Shaping a nanobody against AmmeMemoRadiSam system protein B

The site on this target, AmmeMemoRadiSam system protein B from Nitrososphaerota, is a chemical patchwork. Its helices mix acidic side chains with lysines and small hydrophobic patches, and a strand runs alongside. A binder has to cover the nonpolar surface while finding partners for the polar groups it shields from water. All structures and outcomes here are computed predictions, and none comes from an assay.

Target sequence: MIIASSDFTHYEPNEFAHEQDKALIEPILDLDIEQFYKVLHEKNVTACGYGAIASTMVACKKLGATKGELLKYATSGDVMGDTSSVVGYGSIIFT

Starting nanobody: QVQLQESGGGLVQAGGSLRLSCAASGSVTSINTGGWYRQAPGKQREFVAISIRDVLNYAGSVKGRFTISRDNAKNTVYLQMNSLEPEDTAVYYCNVLLRGRDYWGQGTQVTVSA

This is the structural model for those sequences.
Amino acid sequence: MIIASSDFTHYEPNEFAHEQDKALIEPILDLDIEQFYKVLHEKNVTACGYGAIASTMVACKKLGATKGELLKYATSGDVMGDTSSVVGYGSIIFT
Amino acid sequence: QVQLQESGGGLVQAGGSLRLSCAASGSVTSINTGGWYRQAPGKQREFVAISIRDVLNYAGSVKGRFTISRDNAKNTVYLQMNSLEPEDTAVYYCNVLLRGRDYWGQGTQVTVSA
């Protein structure tokens, strides 16, 4: 069991952050590294935080994890109210 | 091919409640991620609520009043809207994510009168 907390989308409008992050979270939870990179490519994602997530996924698979469970997801816009430029963030347990 | 059909919109007085439904049909296996967005006249579309597996998140303006849910046996996503305010007036769109692809409904009008 490994808990990972990460930033996702940085400095985008809140709706865009939600759309981008939900699409990337799904393959993370499936520990599907190929699908994860496919989605990154299709959406032209450049956020550096997603690279660290990929490394964590690889390490967790080597340790015998088969899936991720999302514990939390929100954006700074959901909490602070400024929706014009947000940071998406969350935490995932790999089991 | 997947199609989404929203229903449950309409005209309601402030303080009232509506329940929106978004039924998915076609090549649908299961819905793990679904959400609701809305667009008021003259404004950009904004996030309302999302369900990612069992994790729920809401826009601050609707938190405590709206509840998103899913019924995977019916391939349907719901939005329960309570304590409606005139500012909630918009076209509401459902969205589901199926294996990295977004599908959108055509929208349902919600009008909240004072």

Residues are numbered sequentially along each chain, without an antibody scheme. Each mutant is compared with the parent sequence, the best design up to that point. The starting nanobody has no reliably predicted binding mode.

N95M, in CDR3, makes binding less likely by the model. Neither version docks convincingly, so there are no contacts to explain the difference.

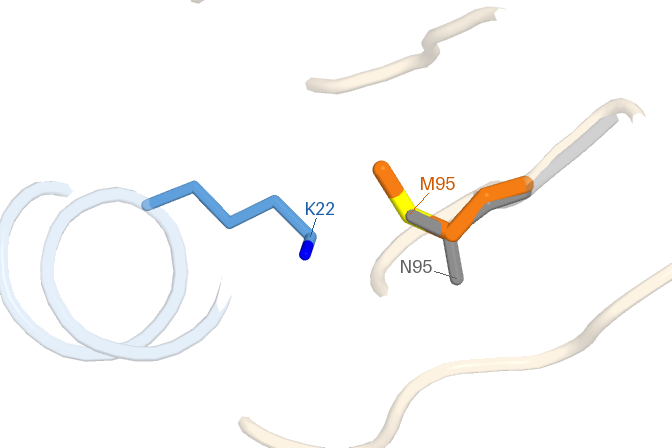
N95M near target K22, with the old side chain gray, the new one orange and target residues blue. These views use one predicted model apiece and draw its polar contacts as dashes; the text counts only contacts that most of the models share.

I50E, in CDR2, increases predicted affinity, and a defined complex appears. The glutamate lies against target H18, hydrogen-bonds to it and forms a salt bridge with target K22. Isoleucine can make neither polar interaction, so these plausibly fix the orientation. E50 enters the parent sequence.

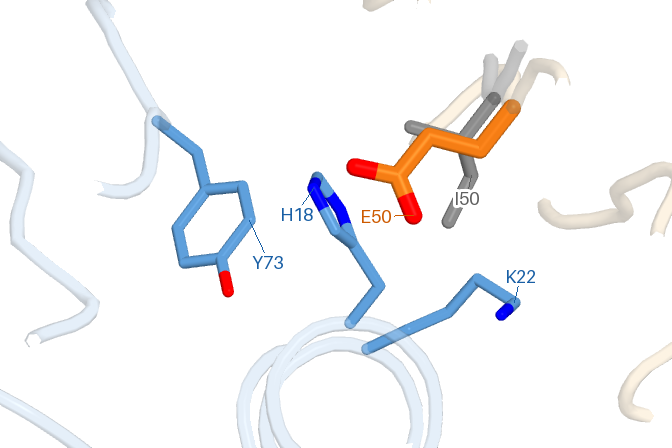
I50E with target H18, K22 and Y73.

With V55Y, also in CDR2, predicted affinity rises. Valine reaches only target L70, whereas tyrosine lies along the strand from L70 through Y73 and hydrogen-bonds to the Y73 backbone. The broader coverage apparently outweighs the packing that binder I52 and N57 lose against Y73. Y55 is carried forward.

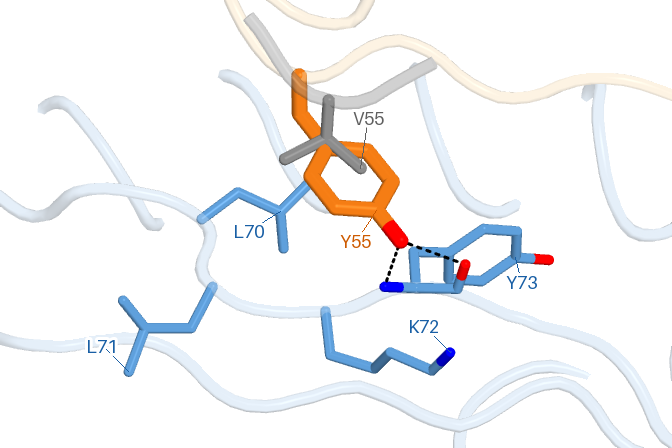
V55Y with target L70, L71, K72 and Y73.

N57W, further along CDR2, decreases predicted affinity. Asparagine hydrogen-bonds to the backbone of target Y73; tryptophan gives that up to contact A74 and D78, donating a hydrogen bond to the latter. The backbone bond seems worth more than the added surface.

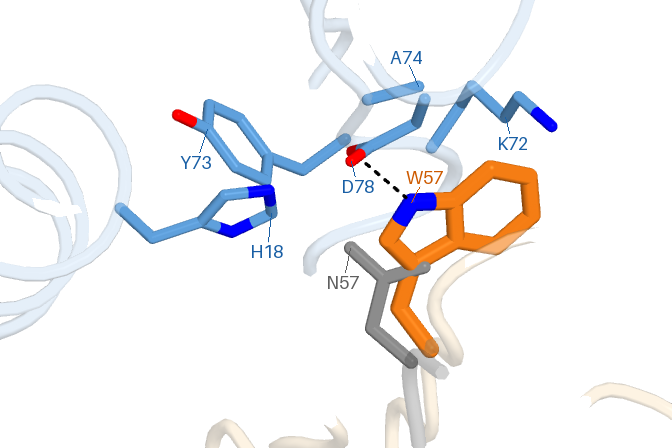
N57W with target H18, Y73, A74 and D78.

The reversion E50I makes the nanobody far less likely to bind, by the model. Isoleucine rests against target K22 but loses the hold on H18, and the binder's R53 loses its salt bridge to target E26. New contacts, including a bridge from binder D102 to K22, do not compensate. Even with Y55 present, the glutamate matters.

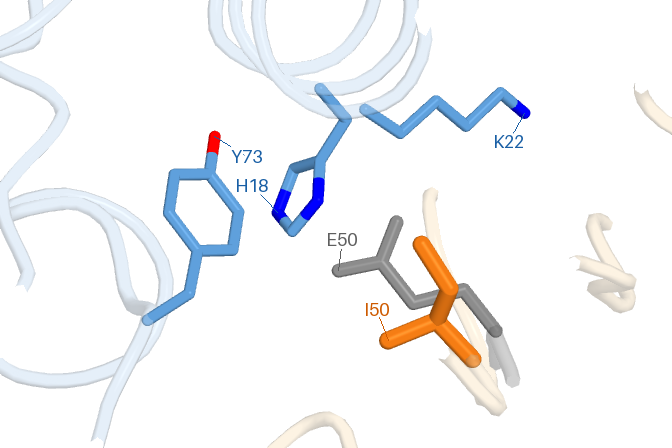
E50I with target H18, K22 and Y73.

I52F/Y55V, both in CDR2, lowers predicted affinity sharply. Phenylalanine keeps isoleucine's contacts with target K22, I25 and L70 and adds E26 and Y73, but valine retreats to L70 alone and loses the backbone hydrogen bond. Since tyrosine has already outperformed valine, the reversion probably contributes; the effect of F52 cannot be separated.

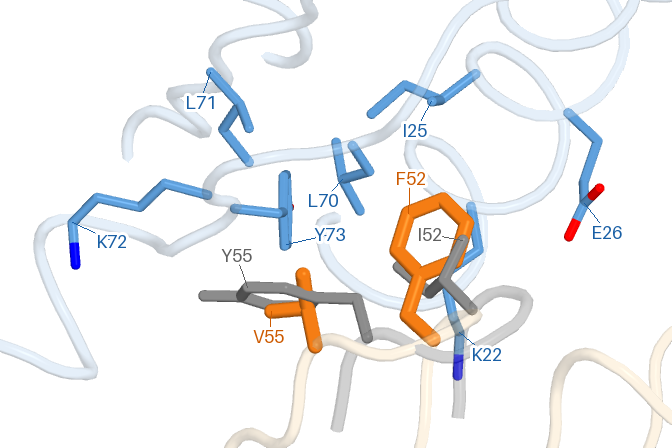
I52F/Y55V with target K22, I25, E26 and the strand from L70 to Y73.

R53S, in CDR2, causes a large drop in predicted affinity, and the complex is no longer well defined. Arginine lies over target L29 and forms salt bridges with E26 and D30. Serine has neither the reach nor the charge to do this.

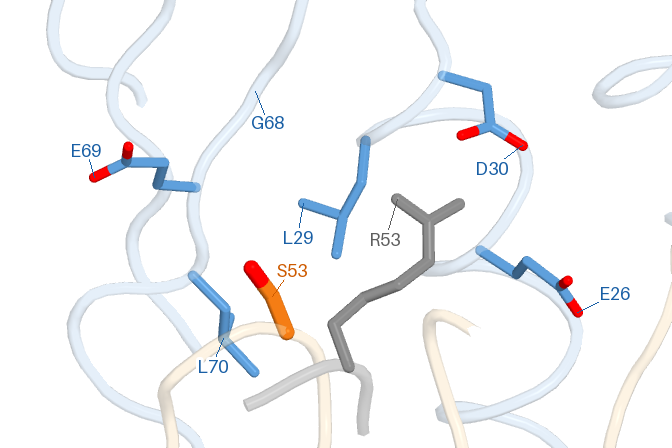
R53S with target E26, L29 and D30.

For T33I/I52W, binding is much less likely by the model, with no dependable docking. In the parent sequence, T33 of CDR1 touches target K22 and E26 and hydrogen-bonds to E26, while I52 fits against K22, I25 and L70. Losing the hydroxyl could hurt, as could crowding by tryptophan, and this mutant cannot distinguish them.

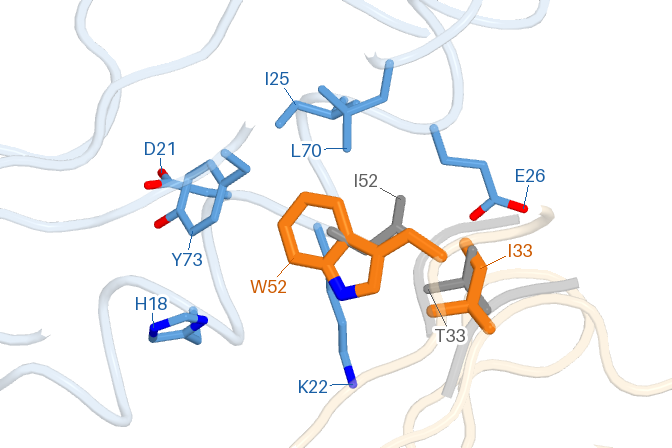
T33I/I52W with target K22, I25, E26 and L70.

E50T reduces predicted affinity. Threonine only grazes target H18 and K22, and the binder's framework Y37 loses hydrogen bonds to K22 and the E19 backbone. Polarity alone appears insufficient at position 50; glutamate's length, its charge or both seem to count.

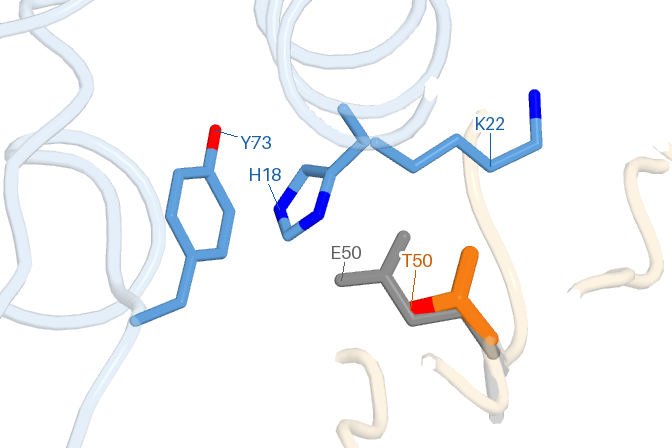
E50T with target H18, K22 and Y73.

I31F/G34V, in CDR1, leaves predicted affinity essentially unchanged. Position 31 makes no lasting contact either way, and valine loses glycine's faint touch on target K22. Elsewhere, binder R99 gains a salt bridge to target D32 while binder R45 loses one to E19. The added bulk finds no partner, and the parent sequence stays.

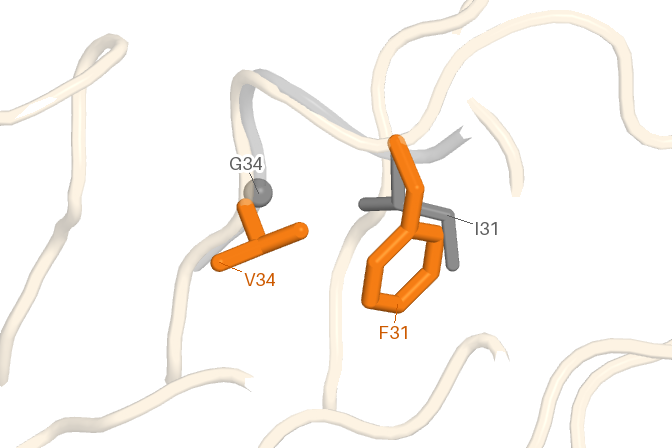
I31F/G34V, with no target residue close enough to be drawn.

With N57R, predicted affinity falls steeply. Arginine contacts and hydrogen-bonds to target H18, abandoning the Y73 backbone, and binder T33 and Y37 lose some of their helix contacts. As with tryptophan, a longer side chain seems a poor replacement for asparagine's bond to the strand.

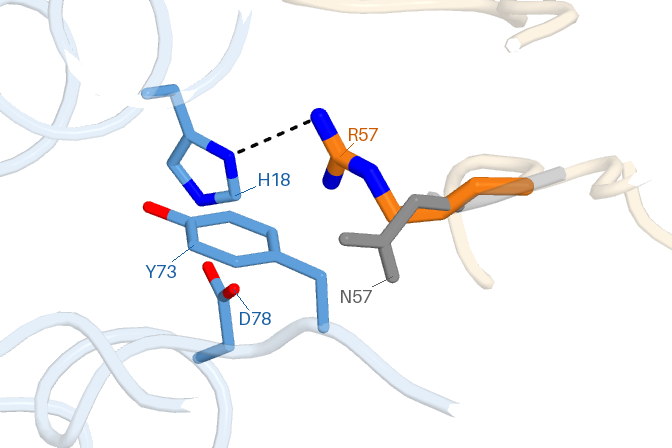
N57R with target H18, Y73 and D78.

N57Y/D102F is less likely to bind, by the model. Tyrosine touches target H18, Y73, A74 and D78 and hydrogen-bonds to D78, but again the Y73 backbone bond is gone. In CDR3, phenylalanine trades aspartate's salt bridge with target K43 for packing on E19, K22 and A23. Both mutations swap a polar interaction for aromatic surface, and either could be responsible.

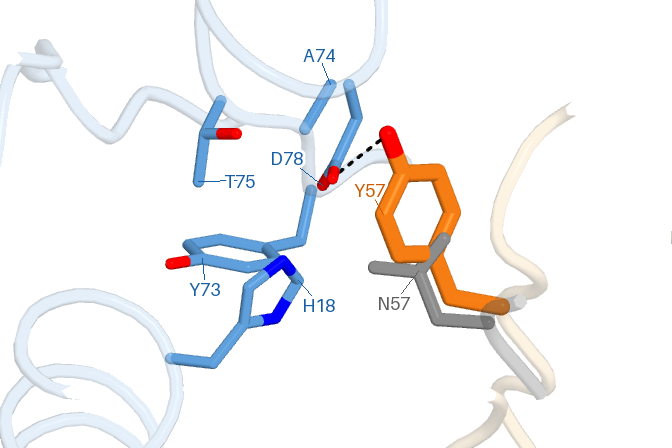
N57Y with target H18, Y73, A74 and D78.

I52S brings a large decrease in predicted affinity, and no reliable complex remains. This mutant isolates position 52. Isoleucine's packing against target I25, L70 and K22 is probably a hydrophobic anchor that a small polar residue cannot supply.

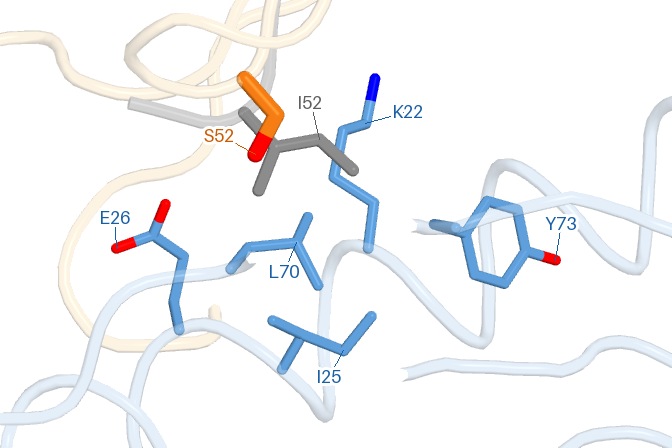
I52S with target K22, I25 and L70.

R53D lowers predicted affinity. Aspartate loses both salt bridges and only brushes target L29, while binder T33 stops packing against E26. An acid is a poor match for E26 and D30, yet the penalty is smaller than with serine, which the contacts do not explain.

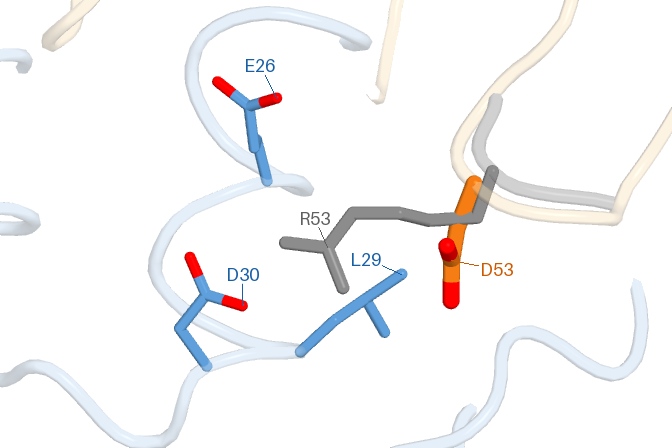
R53D with target E26, L29 and D30.

G100S, in CDR3, has no appreciable effect on predicted affinity. Glycine hardly reaches target Q35; serine touches A23 and V39 and hydrogen-bonds to the A23 backbone. There is evidently room for a side chain, but these contacts bring no net benefit, and the mutation is not kept.

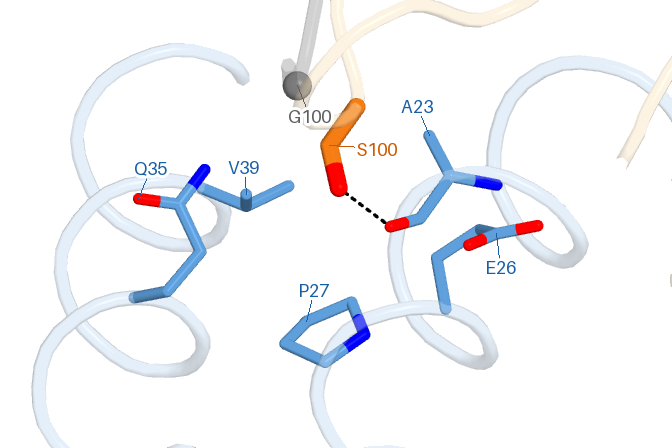
G100S with target A23, Q35 and V39.

I52L/G100I is far less likely to bind by the model, which no longer places it with confidence. Leucine's different branching may spoil the fit against target K22, I25 and L70. Alternatively, isoleucine may strain or crowd the loop near target Q35, where glycine is flexible. Neither mutation is tested alone.

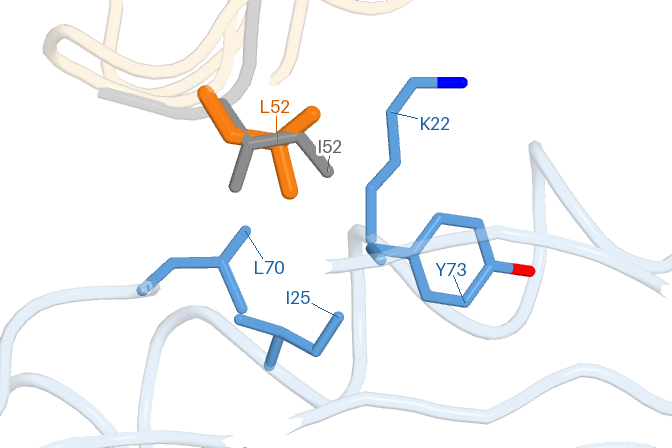
I52L, laid onto the pose of the parent sequence, with target K22, I25, L70 and Y73.

G100Y/D102N increases predicted affinity. Where glycine makes almost no contact, tyrosine spreads across target E26, P27, D30, Q35 and V39 and hydrogen-bonds to D30. Asparagine replaces the K43 salt bridge with a hydrogen bond and settles against target E19, plausibly an easier neighbor for a neutral amide than for an acid. Binder E50 also bridges to K22, while R45 loses its bridge to E19. The gain belongs to the pair, and both mutations are kept.

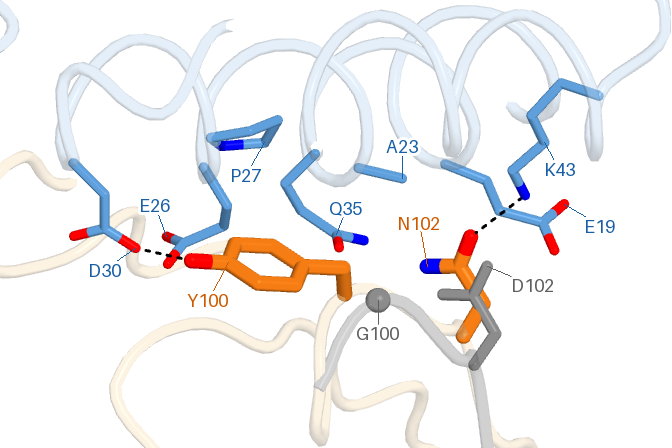
G100Y/D102N with target E19, E26, P27, D30, Q35 and K43.

This mutant is the best design overall. It carries I50E/V55Y/G100Y/D102N, has a confidently modelled interface and is predicted to bind far better than the start.

Final nanobody: QVQLQESGGGLVQAGGSLRLSCAASGSVTSINTGGWYRQAPGKQREFVAESIRDYLNYAGSVKGRFTISRDNAKNTVYLQMNSLEPEDTAVYYCNVLLRYRNYWGQGTQVTVSA

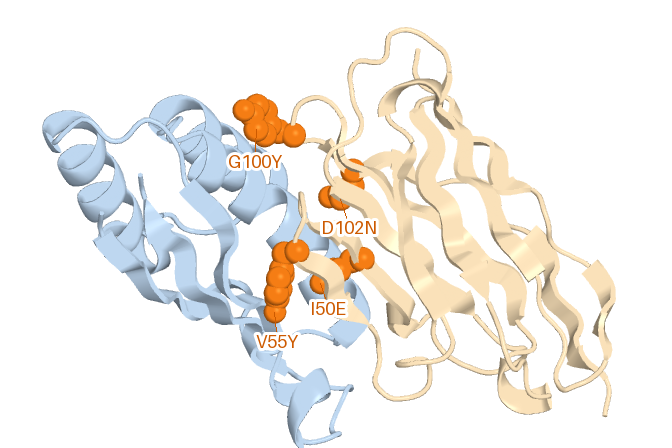
The final complex, with the target pale blue, the binder pale orange and side chains that differ from the start as orange spheres.

The predictions favor a binder whose CDR2 spans helix and strand with closely matched side chains. They call for glutamate at 50 facing target H18 and K22, isoleucine at 52 against I25 and L70, and arginine at 53 reaching E26 and D30. Along the strand, they favor tyrosine at 55 and asparagine at 57, both hydrogen-bonded to the target Y73 backbone.

In CDR3, the model prefers tyrosine at 100, covering the surface around target P27 and V39, together with asparagine at 102 between E19 and K43. Binder T33, Y37, R45, F47, L97, R101 and W104 complete the helical interface, although their individual contributions are untested.

The predictions argue against shortening and neutralizing position 50, putting serine at 52, removing the arginine at 53, or enlarging 57 at the expense of its backbone bond. Extra contacts alone are a poor guide: this site appears to reward added surface when the nearby polar groups keep suitable partners.